Designing a nanobody against an acidic helical surface

How can a binder grip a surface where charged and oily side chains sit side by side? The site on this bacterial 5-carboxymethyl-2-hydroxymuconate isomerase was helical and rich in glutamate. Covering a carboxylate strips away its water, a cost that a polar partner must repay, while nonpolar patches call for a close fit. All structures and outcomes here came from computation, not experiment.

Target sequence: MPHLQLDHSTTVSIKPLLELLTEEFCQIKTIDPASVKSYSRPAEHYIPGNSAPTQFIHLAVCLLEGRNPDTLQEISDRLYAIGTEYIESHAQLPVSWTLEIREMNHPTYRKSTTG

Starting nanobody: QVQLQESGGGLVQAGGSLRLSCTVSGRTDDIRALGWFRQAAGKGREFVAAMRLLGSRTYHTDSVKGRFTISKDSAKNTMYLQMNSLKPEDTAVYYCAHIDRPGNFFEEEYYDNWGQGTQVTVSS

A model of the two together, with the target as the first chain:
């Protein structure tokens, strides 16, 4: 059920970053790799704040609720480290790099495979 | 197709060391990670260690942390498992394997191909 949503406006190559983030996420004990959906979304327009970097990358980690806080912190720390290392190695211009975890409401979540 | 060949097994006394090698050949461009598993007599195959080829991150089962180190020599297309402070319970056939797509490195079902194995025997 997890979604890794990578929003961006950047010259940094995004597909390898998404692959690295997905690989690390799949190593976390409570994550079933078969259930993970990872995708990137380029921003059509980006208006940075005054004096802010002109590029951004944002990762939203969408998970069903119910994991303890230590596990959420582990996910945040491990994925943020991957993105930081990648961006530092590949960016030619400053990038605003952010990550958040979004917990999905369990009673309202629906899932099926159709077709 | 990827081919994997293990070497470096043998008989060693408890407290000793061995270095296993896994030579990788064939279509290696898609490999994302390499891993070591072991199978003791009468038991299932269990995870030992893995490394991601992009970046430098490594993974170990708890029972070998601090004793076993996984590494690679990219020029030789060879992964190593340095095994220190060996114990009789480390006795097993050791296999190397590869993953070509995202998956859980701790689970054998995600590995695409396997070597033939090399025996490690640790005597007391």
């Amino acid at each position: 059920m997890p979604h890794l949503q990578l929003d961006h406006s950047t010259t940094v190559s995004i597909k390898p970053l998404l692959e690295l983030l997905t690989e690390e996420f799949c190593q976390i004990k409570t994550i079933d790799p078969a259930s993970v959906k990872s995708y990137s979304r380029p921003a059509e327009h980006y208006i940075p704040g005054n004096s802010a970097p002109t590029q951004f990358i944002h990762l939203a980690v969408c998970l069903l609720e119910g994991r303890n806080p230590d596990t959420l912190q582990e996910i945040s720390d491990r994925l943020y480290a991957i993105g930081t290392e990648y961006i530092e190695s590949h960016a030619q211009l400053p990038v605003s790099w952010t990550l958040e975890i979004r917990e999905m409401n369990h009673p309202t979540y629906r899932k099926s495979t159709t077709g | 197709q990827v081919q994997l060949q293990e070497s470096g097994g043998g008989l060693v006394q408890a407290g000793g060391s061995l270095r296993l090698s896994c030579t990788v050949s064939g279509r290696t461009d898609d490999i994302r990670a390499l891993g070591w598993f072991r199978q003791a007599a009468g038991k299932g195959r269990e995870f030992v260690a893995a490394m991601r080829l992009l970046g430098s991150r490594t993974y170990h089962t708890d029972s070998v942390k601090g004793r076993f180190t996984i590494s690679k020599d990219s020029a030789k297309n060879t992964m190593y498992l340095q095994m220190n402070s060996l114990k009789p319970e480390d006795t097993a056939v050791y296999y190397c394997a590869h993953i070509d797509r995202p998956g859980n490195f701790f689970e054998e079902e995600y590995y695409d191909n396997w070597g033939q194995g090399t025996q490690v025997t640790v005597s007391s």

Numbering runs sequentially along each chain, with no antibody scheme. Every swap was made in the binder, on the running best.

Trial 1 made L54I in CDR2, where leucine lay against the target's L20. The predicted effect was that binding got neither stronger nor weaker, so leucine stayed. Isoleucine covered L20 too, suggesting that either branched hydrocarbon suited this patch.

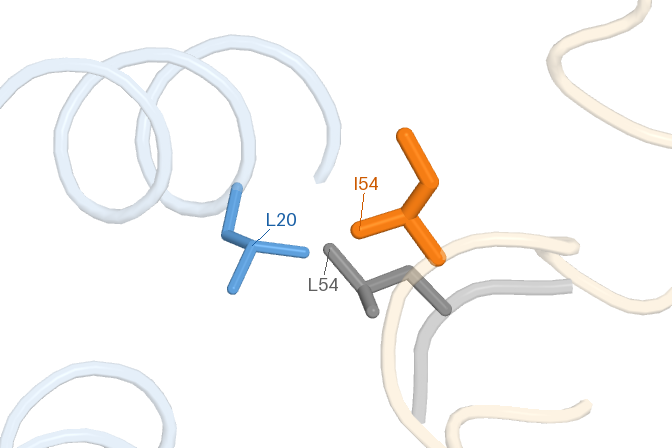
L54I beside the target's L20, with the old side chain gray, the new one orange and target residues blue. These views use one predicted model apiece and draw its polar contacts as dashes; only those that persist from model to model count as bonds in the text.

Trial 2 combined P102E and F106L in CDR3. The proline rested on the target's T22, and the phenylalanine grazed its Q27. Carrying both, the nanobody was predicted to bind more weakly than the running best. No reliable bound arrangement emerged. An added carboxylate near the target's glutamates may have been repelled, though F106L could also have contributed.

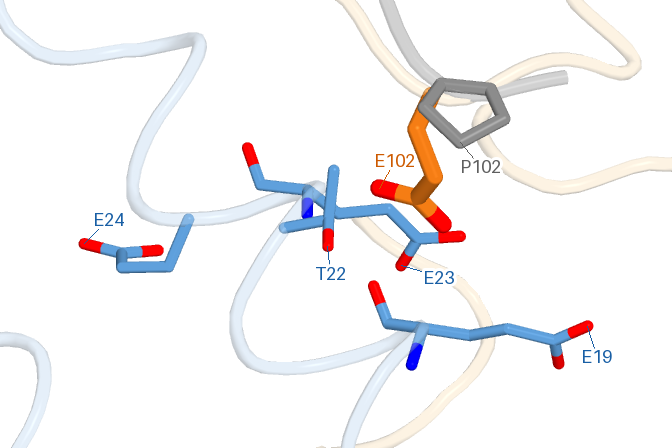
P102E laid onto the earlier design's pose, with the target's E19, T22, E23 and E24.

Trial 3 paired R57T in CDR2 with N104D in CDR3. The arginine formed a salt bridge with the target's E24 and leaned on I82; the asparagine hydrogen-bonded to the target's C26 backbone. The computed call on binding was unfavorable. The variant could not be placed with confidence, perhaps because both swaps made the binder more negative against an acidic site.

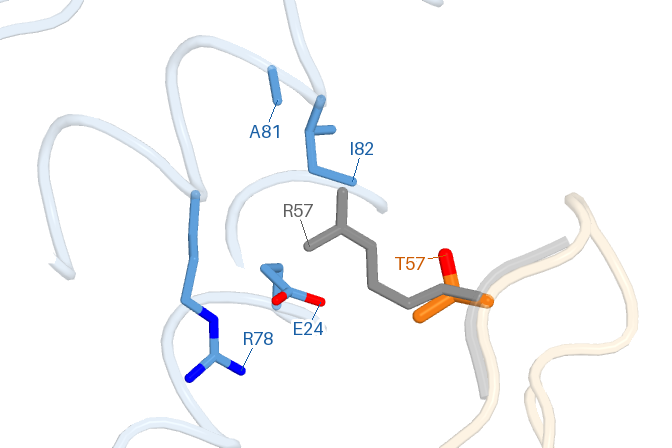
R57T laid onto the earlier design's pose, with the target's E24, R78, A81 and I82.

Trial 4 made L54R and Y110S, replacing the leucine on the target's L20 and a CDR3 tyrosine on its P33. The modelled effect on binding was detrimental, and the binder's placement became uncertain. Arginine may suit a leucine partner poorly, and serine has no ring to lay against proline, but the two effects were not separated.

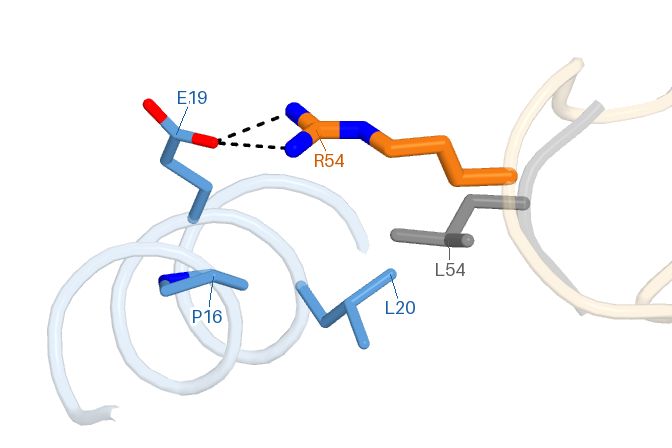
L54R with the target's P16, E19 and L20.

Trial 5 made R32G in CDR1, where arginine both lay along the target's E23 and paired with its charge. The predicted interface was less stable, with no dependable pose. Glycine offers neither charge nor side-chain surface, so this lone swap suggested that the arginine was an anchor.

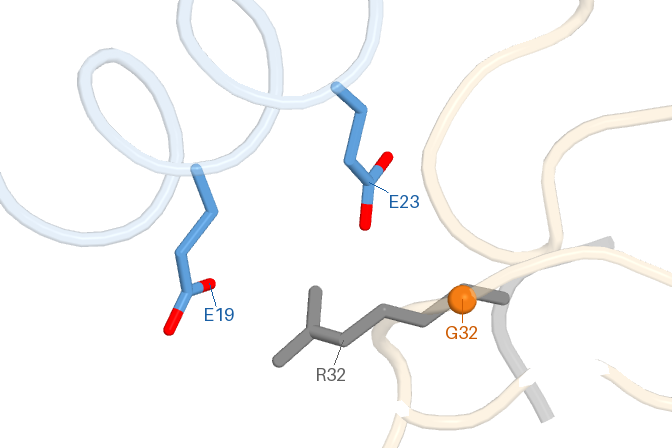
R32G with the target's E19 and E23.

Trial 6 combined D100S and P102T in CDR3. The aspartate had no steady target contact, and the proline sat on the target's T22. The expected effect was stronger binding, and both swaps entered the running best. S100 still made no lasting contact, T102 only brushed the target's T22 and C26, and the binder's R57 gained a salt bridge to the target's E85. Shedding a negative charge or freeing the loop from proline might have helped; neither swap was tested alone.

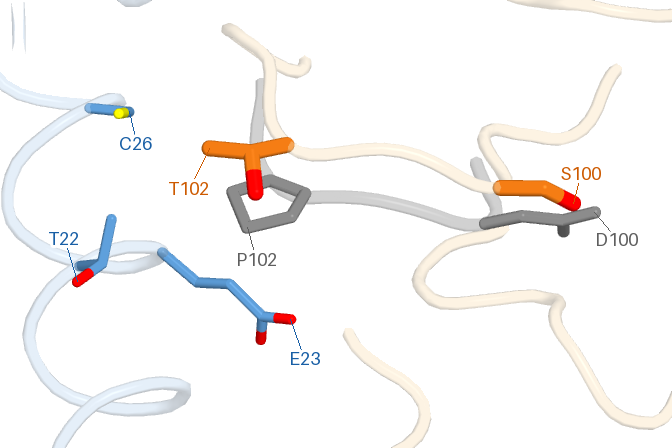
P102T and D100S, with the target's T22, E23 and C26.

Trial 7 made R57V and F105L. The arginine touched the target's I82 and E85, while F105 in CDR3 pressed on the target's Q27 and hydrogen-bonded to it through the backbone. With these swaps, the nanobody was predicted to be a far weaker binder. No convincing complex formed in the model. Valine cannot make a salt bridge and leucine lacks a flat aromatic face, so either loss could have mattered.

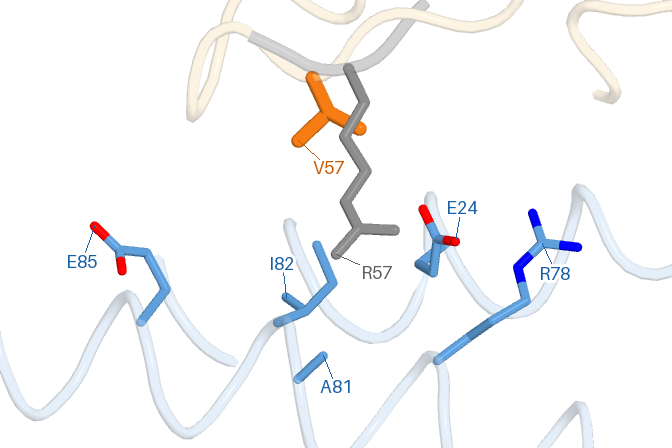
R57V with the target's E24, R78, A81, I82 and E85.

Trial 8 made N104S, where asparagine bonded to the target's C26 backbone and lay against P33. The computed verdict on binding was neutral, and the swap was not kept. Serine only skimmed the target's C26, Q27 and P33, while the binder's F106 settled onto Q27, possibly offsetting the lost hydrogen bond.

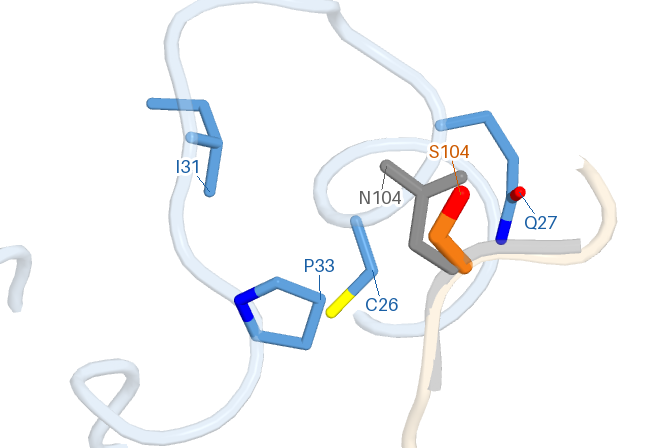
N104S with the target's C26, Q27, I31 and P33.

Trial 9 made T102I, at the threonine that lightly touched the target's T22 and C26. The predicted effect on binding was strongly favorable, and this design became the running best. Isoleucine nestled against the target's E19, T22 and E23. The binder's R32 gained a salt bridge to E19, its Y59 packed against E24 and its F105 against E23, although its R52 and N104 lost their hydrogen bonds to the target backbone. Glutamate has a hydrocarbon stem beneath its charge, and isoleucine probably covered those stems better than proline or threonine could.

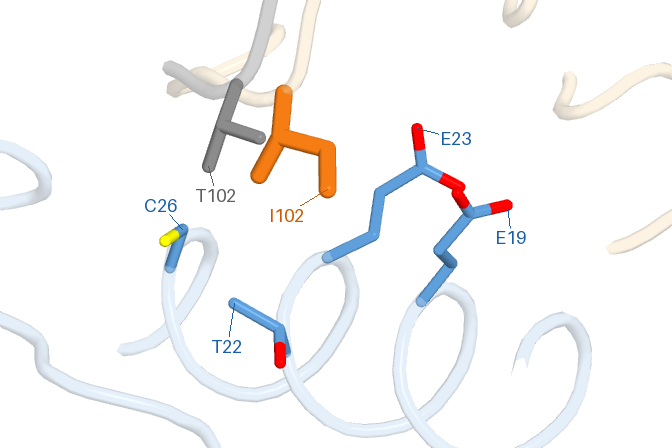
T102I with the target's E19, T22, E23 and C26.

Trial 10 made R52H and Y59E in CDR2. The arginine lay on the target's L20 and bridged to E23 and E24; the tyrosine hydrogen-bonded to E24 and rested on E24 and Q27. The modelled interface was much less stable, and no trustworthy pose remained. Histidine is shorter and mostly uncharged, and the new glutamate would have faced the target's E24, so both swaps plausibly spoiled the charge match.

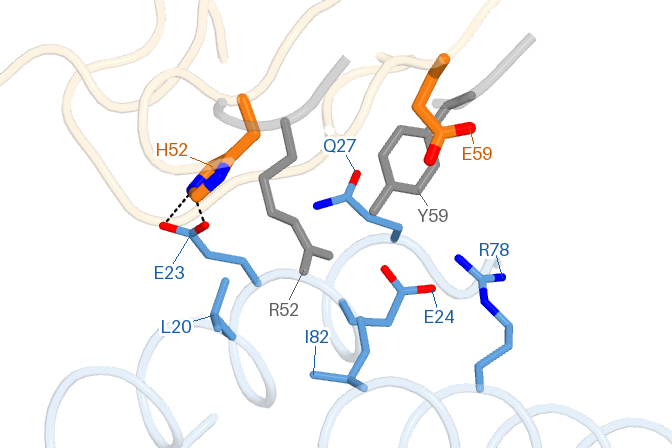
R52H and Y59E with the target's L20, E23, E24, Q27, R78 and I82.

Trial 11 made Y110F, at the tyrosine lying on the target's P33. The likely effect was little change in predicted binding, so tyrosine stayed. Phenylalanine kept that contact, and the binder's N104 regained its bond to the target's C26 backbone. The hydroxyl appeared dispensable.

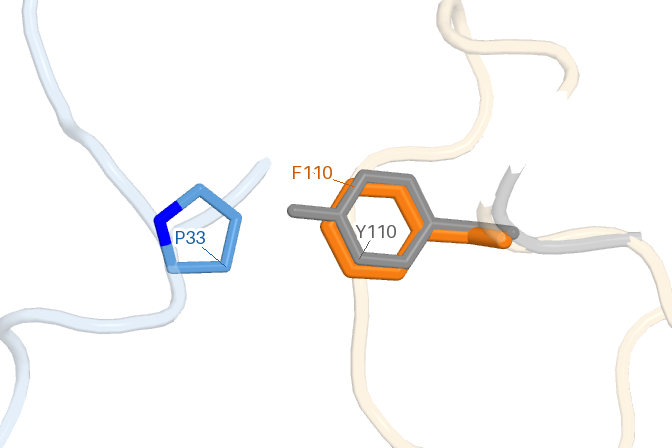
Y110F with the target's P33.

Trial 12 made N104D alone, where asparagine now just grazed the target's C26, Q27 and P33. Carrying it, the nanobody was expected to bind more weakly than the running best. Aspartate made the same faint contacts, and the binder's Y59 lost its packing on the target's E24. Since the two side chains are nearly the same shape, the negative charge was the probable cause.

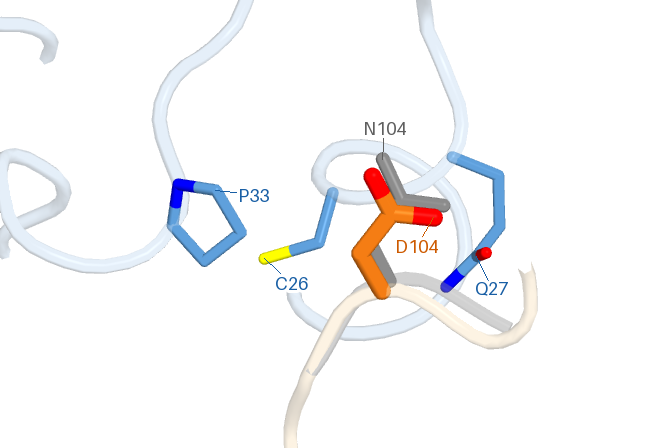
N104D with the target's C26, Q27 and P33.

Trial 13 combined N104S and Y110W, changing that lightly engaged asparagine and the tyrosine on the target's P33. The computed call on binding was favorable, and both swaps were carried forward. Serine stayed at the fringe, tryptophan lay on P33, and the binder's F106 again settled onto the target's Q27. A broader ring may have covered the proline better. N104S had been neutral in an earlier design, but Y110W was never tried alone, so the gain belonged to the pair.

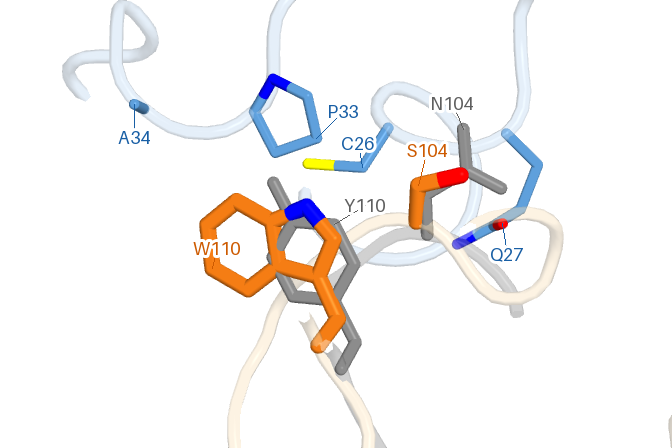
N104S and Y110W with the target's C26, Q27, P33 and A34.

Trial 14 made G103L and S104A in CDR3. The glycine's backbone hydrogen-bonded to the target's Q27, and the serine skimmed C26, Q27 and P33. The predicted effect on binding was severely detrimental. Those contacts survived, but the binder's W110 came off the target's P33. The loop may have needed glycine's flexibility or serine's hydroxyl; the local contacts did not explain so large a drop.

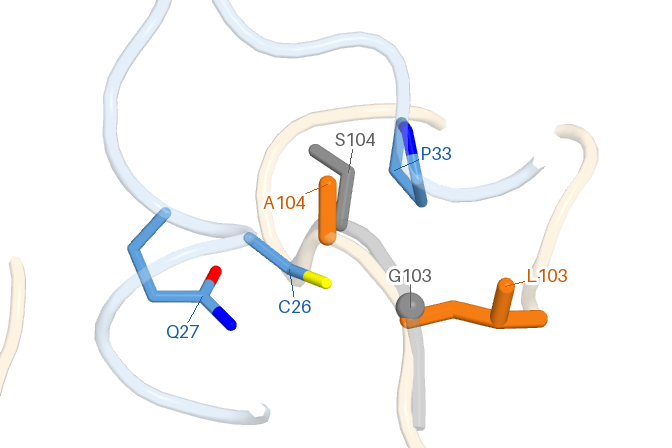
G103L and S104A with the target's C26, Q27 and P33.

Trial 15 made F105S, where phenylalanine covered the target's E23 and Q27 and bonded to Q27 through its backbone. The computed interface was far less stable, and the binder could no longer be confidently positioned. Serine has the same backbone groups, so the missing ring was the likely reason.

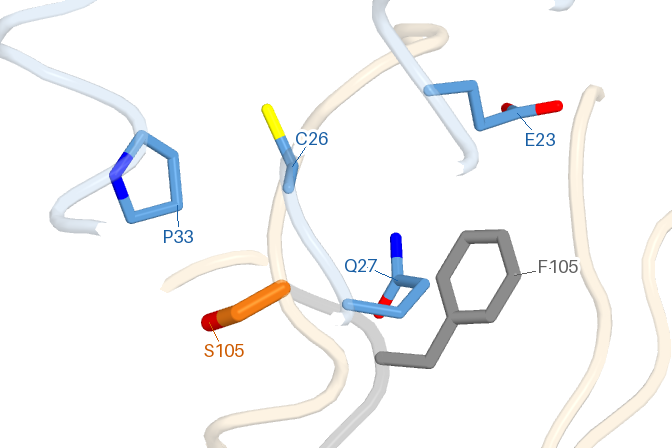
F105S laid onto the earlier design's pose, with the target's E23, C26, Q27 and P33.

Trial 16 made F106Y, at the ring resting on the target's Q27. The expected effect was neither stronger nor weaker binding, and phenylalanine was retained. Tyrosine packed on Q27 too, its hydroxyl apparently adding little.

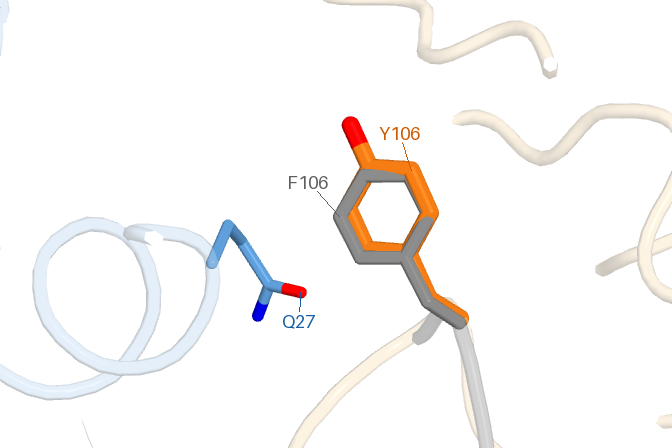
F106Y with the target's Q27.

The best design overall came from trial 13 and differed from the start by D100S, P102I, N104S and Y110W. It was predicted to bind far better than the starting nanobody, although its modelled interface was only moderately certain.

Final sequence: QVQLQESGGGLVQAGGSLRLSCTVSGRTDDIRALGWFRQAAGKGREFVAAMRLLGSRTYHTDSVKGRFTISKDSAKNTMYLQMNSLKPEDTAVYYCAHISRIGSFFEEEWYDNWGQGTQVTVSS

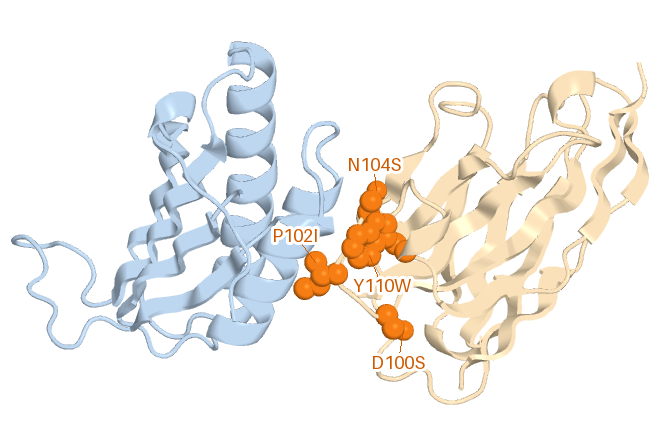
The whole final complex, with the target pale blue, the binder pale orange and the side chains that differ from the start as orange spheres.

The predictions favored a binder that met both the charges and the hydrocarbon of this site. Arginines supplied the charge: R32 paired with the target's E19 and E23, R52 with E23 and E24, and R57 with E85, while the binder's Y59 hydrogen-bonded to E24. Of these, only R32 was tested alone. The clearest single gains and losses pointed to isoleucine at binder position 102, against the target's E19, T22 and E23, and phenylalanine at 105, over E23 and Q27.

Around that core, the models favored leucine or isoleucine at binder position 54 for the target's L20, and aromatic rings at 106 for Q27 and at 110 for P33. Glycine at 103 and serine at 104 were best left together. The predictions argued against removing the arginines, shrinking the interface rings or adding acidic side chains facing this already negative surface.